Designing an antibody Fv against the antitoxin VbhA domain

The target is an antitoxin VbhA domain-containing protein from Alphaproteobacteria.

Target sequence: MPKSVYDRGLLKPADIAKLQRVFDEACRRREASPDSAEAREIALNLLALHNAGMIEEDMLMEAVGFRRLEPKSA

Starting Fv, with VH and VL each numbered sequentially: VH: DVQLVESGGGLVQPGGSRKLSCAASGFTFSDYEMHWVRQAPEKGLEWVAYISSDGNNKYYADTVKGRFTISRDNPKNTLFLQMTSLRSEDTAMYYCAREAIYTELGVFYLDVWGAGTTVTVSS VL: DIQLTQSPASLAVSLGQRVTISCRASESLSFLGFSYLQWYQQKPGQPPKLLIYAASRLESGVPARFSGSGSGTDFSLNIHPVEEDDIAMYFCQQSFSSRGTFGGGTKLEIK

A model of the two together, with the target as the first chain:
């Protein structure tokens, strides 16, 4: 579990900038306020995809640019 | 009770050295990142140093870099600040503070503070 | 390092009034919709006490008359209604970087 996203070796500055760009555009496309539950879902999905090895900005944008309707509880 | 108790302050001459200790109790010390924060008389708070839970990552304020060393002894539940080449500007109350563990996106904050120990640098 | 500018430096208000304290950062403290900005209260003779983390989340045990807002570079602490117990210094702190710097502080007094 990361204790900080930006200074413990989990994300480099370029990764931070890239993920932020994708997050901002995904929120714009889905008309989600940055403090909404939908924006939180986008953020968590982006981090999960990045941690799973998806580093290409275009691929990240394709993955989170549209809402998917699926169960979230286990 | 979660508690942090600083010690080792006192009067010291310019150019001198002093080692502060912070004894932790009531929590699993080795799970927590730790900080030193200081406050000069009638002034604001100044972050001084950070150490990761395993002791392997350390960061310092520019005002103390090269003169202060943060360290920890996890088996003894103790945090340290070794200060050298002390200046009058280092006169302050020194607090140790625990960084909270937060599970989303690595947001962190200082949730437990000690009462502080005073270092006075005076000729 | 990230600089935090608080305003006002001090203020005096009457009991029951609303207080707004500002904290402005030299660069954005937001990442993926989260804000890395905390507020601390320091009563005279006491160590600092956490009030709010992540800009708007109230720490357990902190009265609901405290609230936080803002994002990016501009943040506010709001106290309403102000009570005698609120005489203190208030500090913002950024945790966007591991060099978690503080604002200069705001002194709140009661008229």
């Amino acid at each position: 579990m990361p204790k900080s996203v930006y200074d413990r070796g989990l994300l480099k500055p370029a990764d931070i900038a890239k993920l932020q760009r994708v997050f901002d555009e995904a929120c714009r496309r889905r008309e989600a306020s940055p403090d909404s539950a939908e924006a939180r879902e986008i953020a968590l999905n982006l981090l999960a995809l990045h941690n799973a090895g998806m580093i290409e900005e275009d691929m990240l944008m394709e993955a989170v640019g549209f809402r998917r309707l699926e169960p979230k509880s286990a | 009770d979660v508690q942090l108790v600083e010690s080792g302050g006192g009067l010291v001459q310019p150019g001198g050295s002093r080692k502060l200790s912070c004894a932790a109790s009531g929590f699993t010390f080795s799970d927590y990142e730790m900080h030193w924060v200081r406050q000069a008389p009638e002034k604001g708070l100044e972050w001084v140093a950070y150490i990761s839970s395993d002791g392997n990552n350390k960061y310092y304020a520019d005002t103390v870099k090269g003169r202060f060393t943060i360290s920890r002894d996890n088996p003894k539940n103790t945090l340290f600040l070794q200060m050298t080449s002390l200046r009058s500007e280092d006169t302050a109350m020194y607090y140790c503070a625990r960084e909270a563990i937060y599970t989303e996106l690595g947001v962190f904050y200082l949730d437990v503070w000690g009462a502080g120990t005073t270092v006075t640098v005076s000729s | 390092d990230i600089q935090l500018t608080q305003s006002p430096a001090s203020l005096a208000v009457s009991l029951g009034q609303r207080v707004t304290i500002s904290c402005r950062a030299s660069e954005s403290l937001s990442f993926l919709g989260f804000s890395y900005l905390q507020w601390y209260q320091q009563k005279p003779g006491q160590p600092p006490k956490l009030l709010i983390y992540a800009a708007s989340r109230l720490e357990s045990g902190v009265p609901a008359r405290f609230s936080g807002s803002g994002s990016g570079t501009d943040f506010s602490l709001n106290i309403h209604p102000v009570e005698e117990d609120d005489i203190a210094m208030y500090f913002c702190q950024q945790s966007f970087s591991s060099r978690g710097t503080f604002g200069g502080g705001t002194k709140l007094e009661i008229k």

All structures and binding outcomes described here are computed predictions, not measurements.

The first step, VH L105G in CDR-H3, ranks better than the starting design and becomes the current lead. The leucine rests against target L47, whereas the glycine makes no lasting contact, and VL F34 gains a contact with target A43. The leucine's contact is evidently dispensable. Removing its bulk, or freeing the backbone, may let the neighbouring loops settle against the target helix.

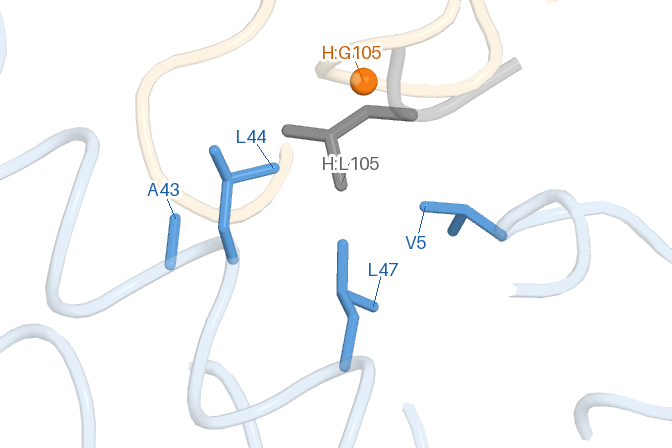
VH L105G near target A43, L44 and L47, with the old side chain in gray, the new one in orange and target residues in blue. The close-ups each come from a single predicted structure, whose polar contacts are dashed; a bond that most other predictions lack is treated as absent in the text.

Next, VL F31L in CDR-L1 ranks worse than the current lead. The phenylalanine covers a hydrophobic patch formed by target L11, I16 and L19. Leucine keeps I16 and reaches V5 but gives up L11 and L19, while VH I101 picks up target K3. A broad aromatic ring probably spans this patch more fully than a smaller aliphatic group can.

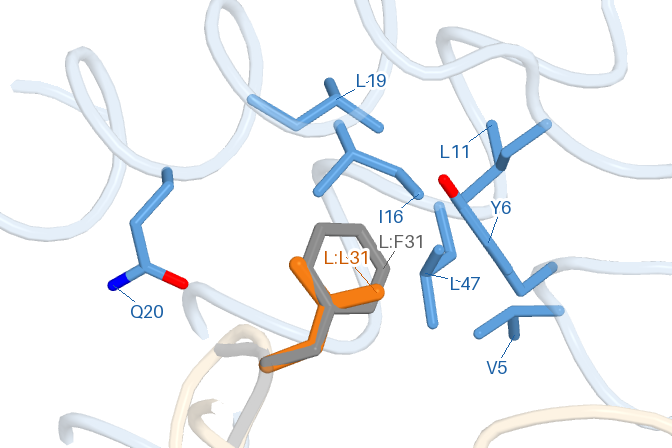
VL F31L with target V5, L11, I16 and L19.

With VH Y59R in CDR-H2, the ranking is about the same, and tyrosine is retained. The ring lies against target R8, while the arginine instead donates a hydrogen bond to the backbone of target D7. The two interactions appear to be a roughly even trade.

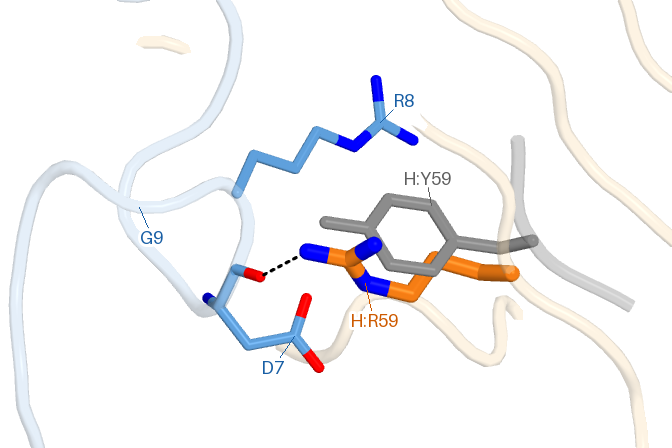
VH Y59R beside target D7, R8 and G9.

The mutation VL F31V ranks worse. Of the phenylalanine's partners, target L11, I16 and L19, the short valine holds only I16, and VH I101 again meets target K3. Taken with the leucine result, this suggests that hydrophobicity alone is not enough at position 31 and that size and shape matter too.

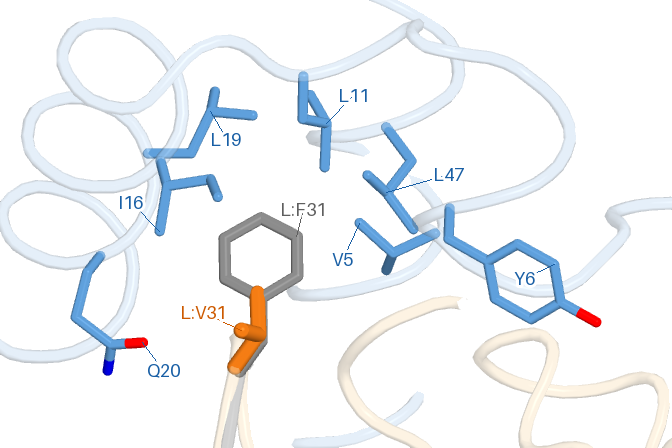
VL F31V with target L11, I16 and L19.

One position along, VL L32P ranks far worse. The leucine nestles among target L19, Q20, F23, A43 and L47, and its backbone hydrogen bonds to Q20. With proline, the complex cannot be modelled reliably, so there are no new contacts to compare. Proline has less reach, lacks an amide hydrogen and constrains the loop, any of which could spoil the fit.

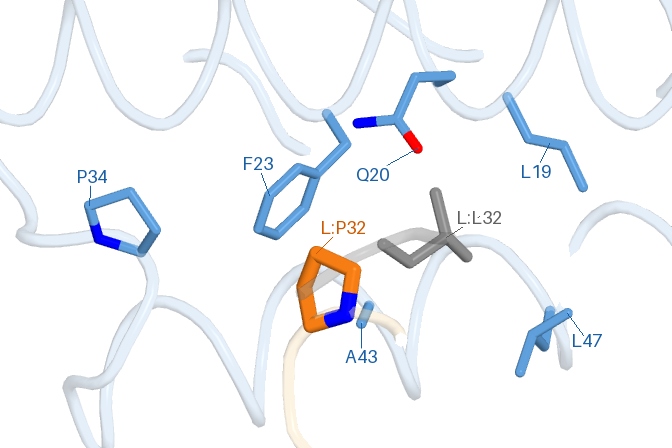
VL L32P with target L19, Q20, F23, A43 and L47.

Back in CDR-H3, VH F108W leaves the ranking essentially unchanged and is not adopted. Both rings lie against target R8. An aromatic face suits the long, flat-tipped arginine side chain, but the larger indole finds no additional partner.

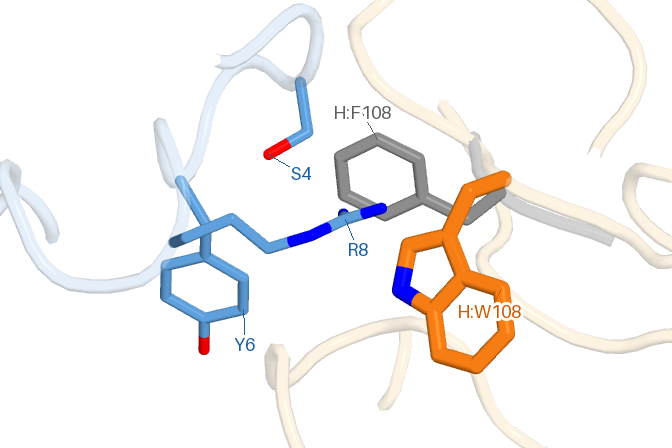
VH F108W near target S4, Y6 and R8.

VH T103E also ranks level with the current lead. Neither threonine nor glutamate at this CDR-H3 position touches the target consistently, although VL F34 loses its contact with target A43. A charge with no partner would be expected to add little, and threonine stays.

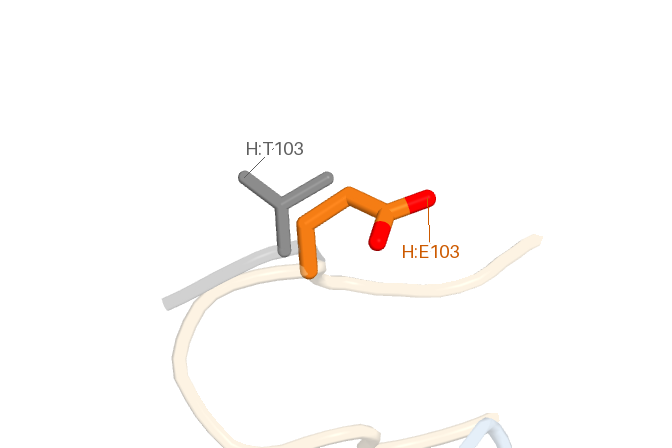
VH T103E, with no target residue close enough to be drawn.

The step VL L32N ranks far worse. In place of the leucine's fit against target L19, Q20, F23, A43 and L47, the prediction offers no dependable binding arrangement. Asparagine is close to leucine in size and keeps the backbone amide hydrogen, but its polar tip is poorly suited to a largely nonpolar pocket. Loss of hydrophobic filling is a plausible cause shared with the proline result.

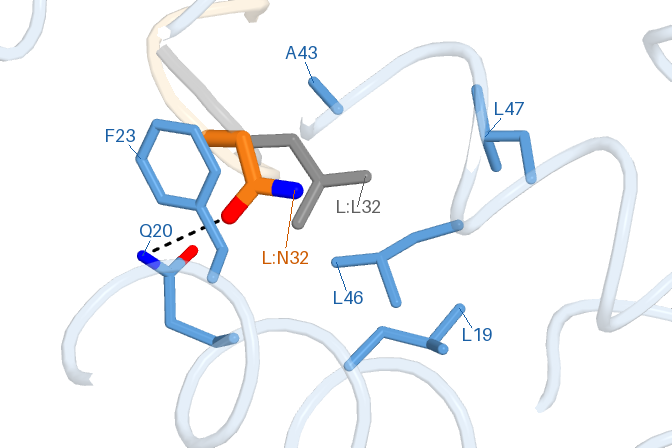
VL L32N with target L19, Q20, F23, A43 and L47.

VH G106F in CDR-H3 ranks far better and becomes the current lead, carrying VH L105G with it. The glycine only grazes target V5 and Y6, whereas the phenylalanine sits against V5, L10 and L11. Around it, VH F108 gains target L10 and VL F31 gains target P2 and Q20, while VL F31 lets go of target L19 and VL L32 of target A43. The ring probably fills a vacant hydrophobic space, burying surface that glycine leaves uncovered. Since VL F31 also touches target L11, the two chains now share one nonpolar patch.

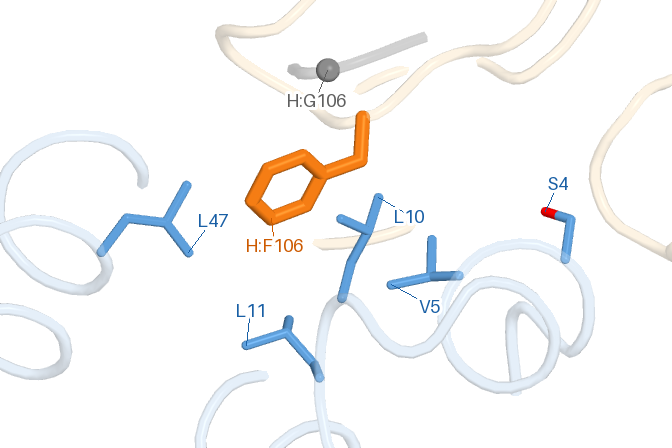
VH G106F with target V5, L10 and L11.

Against this new lead, VL Y36P in CDR-L1 ranks worse. Tyrosine leans on target V5, but proline has no stable contact, and the Fv shifts on the target. VH Y32 now meets target M1, VH E33 forms a salt bridge with target R8, and VH Y59 moves from target D7 to R8. Meanwhile VH F106 loses target L10 and VH F108 loses target S4. The tyrosine may help hold the orientation that seats these rings, though proline's effect on the backbone could also be responsible.

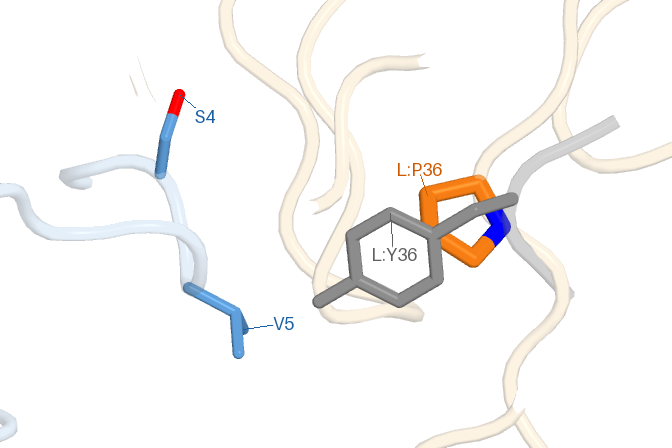
VL Y36P beside target S4 and V5.

VH F108W, now made alongside VH F106, again ranks about the same. In this setting the phenylalanine touches target S4, V5, R8 and L10, and tryptophan keeps only R8. The lost contacts seem to cost little, but there is no gain either, so phenylalanine remains.

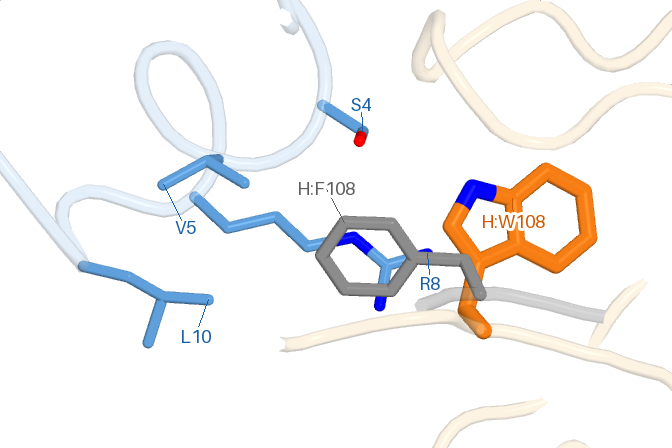
VH F108W with target S4, V5, R8 and L10.

In CDR-L3, VL S95D ranks worse. Serine and aspartate both hydrogen bond to target S4 through their backbone, and VH F106 adds a contact with target L47, so the contacts do not explain the decline. One possibility is that a charged side chain is harder to accommodate within the Fv here than a small neutral one.

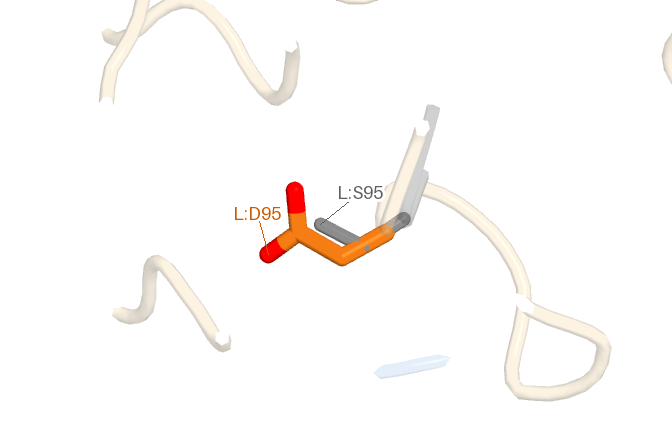
VL S95D, shown without target residues because none is close enough to be drawn.

The ranking hardly moves with VH F108L, and the mutation is not kept. Leucine retains target S4 and R8 but loses V5 and L10, with VH I101 stepping in at L10. Since phenylalanine, tryptophan and leucine all reach R8 and rank alike, this position appears to accept varied bulky hydrophobic groups.

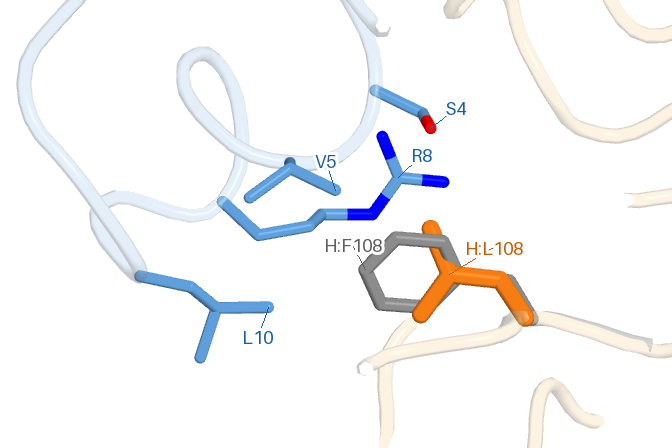
VH F108L with target S4, V5, R8 and L10.

VH Y102Q in CDR-H3 makes no clear difference to the ranking, so tyrosine stays. Its ring only brushes target R40, and the glutamine has no persistent partner, while VH F106 gains target L47. Like position 103, this site seems peripheral to the interface.

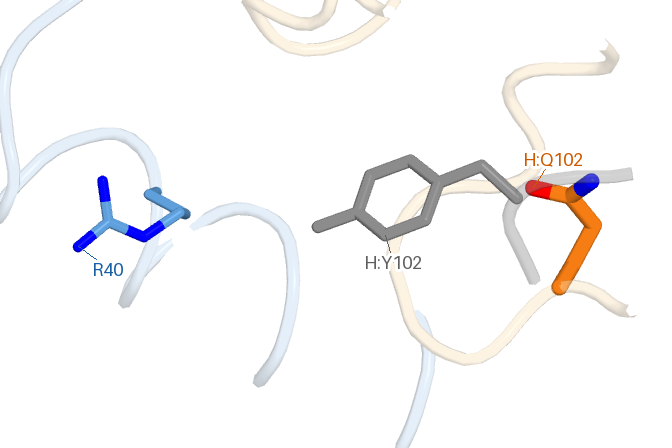
VH Y102Q near target R40.

VL S98N in CDR-L3 ranks far worse. Serine fits against target D7 and hydrogen bonds to both D7 and R8. Asparagine still touches D7 but makes neither bond, and the Fv changes position. VH E33 gains a salt bridge to target R8, VH Y59 trades target D7 for R8, VH F106 trades target L11 for P2, and VH F108 loses target V5. The longer amide probably cannot reproduce the geometry of the small hydroxyl, and the new salt bridge does not compensate.

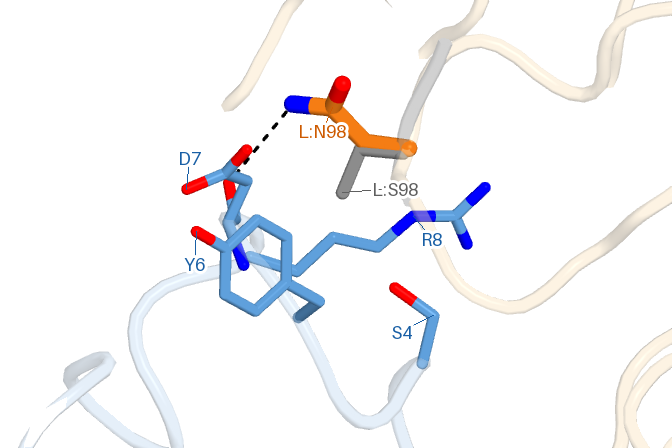
VL S98N near target D7 and R8, with the old binder laid onto the new pose.

The best design overall carries VH L105G and VH G106F. It ranks far better than the starting Fv, and its interface is predicted with confidence.

Final sequence: VH: DVQLVESGGGLVQPGGSRKLSCAASGFTFSDYEMHWVRQAPEKGLEWVAYISSDGNNKYYADTVKGRFTISRDNPKNTLFLQMTSLRSEDTAMYYCAREAIYTEGFVFYLDVWGAGTTVTVSS VL: DIQLTQSPASLAVSLGQRVTISCRASESLSFLGFSYLQWYQQKPGQPPKLLIYAASRLESGVPARFSGSGSGTDFSLNIHPVEEDDIAMYFCQQSFSSRGTFGGGTKLEIK

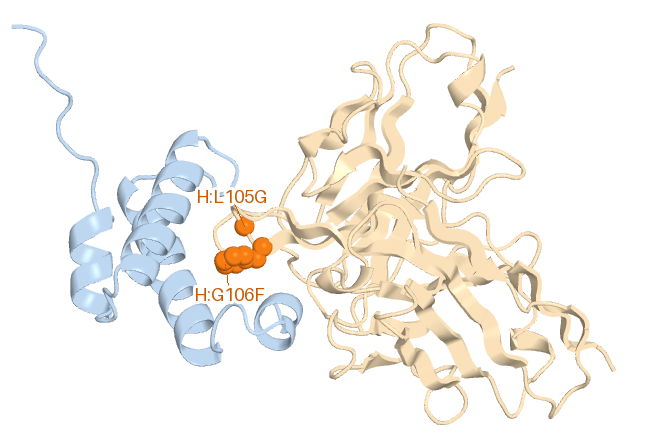
The final complex, with the target in pale blue, the Fv in pale orange and the side chains that differ from the start as orange spheres.

For this target, the predictions favor well-fitted hydrophobic side chains across neighbouring patches. They favor leucine at VL 32 in the pocket of target L19, F23 and L47, phenylalanine at VL 31 over target L11 and I16, and phenylalanine at VH 106 against target V5, L10 and L11. Glycine is preferred to leucine at VH 105, and tyrosine to proline at VL 36. On the polar side, they favor serine at VL 98, bonded to target D7 and R8, and serine over aspartate at VL 95.

The modelled interface also includes salt bridges from VH E99 to target R8 and from VH E104 to target R40, along with backbone hydrogen bonds from VL F96 to target K3 and S4. These positions are untested, as is VL R57, whose positive charge lies near target R40. VH 59, 102, 103 and 108 tolerate the substitutions tried. The predictions argue against smaller aliphatic groups at VL 31, a polar residue at VL 32, proline at VL 32 or 36, a negative charge at VL 95 and a longer amide at VL 98.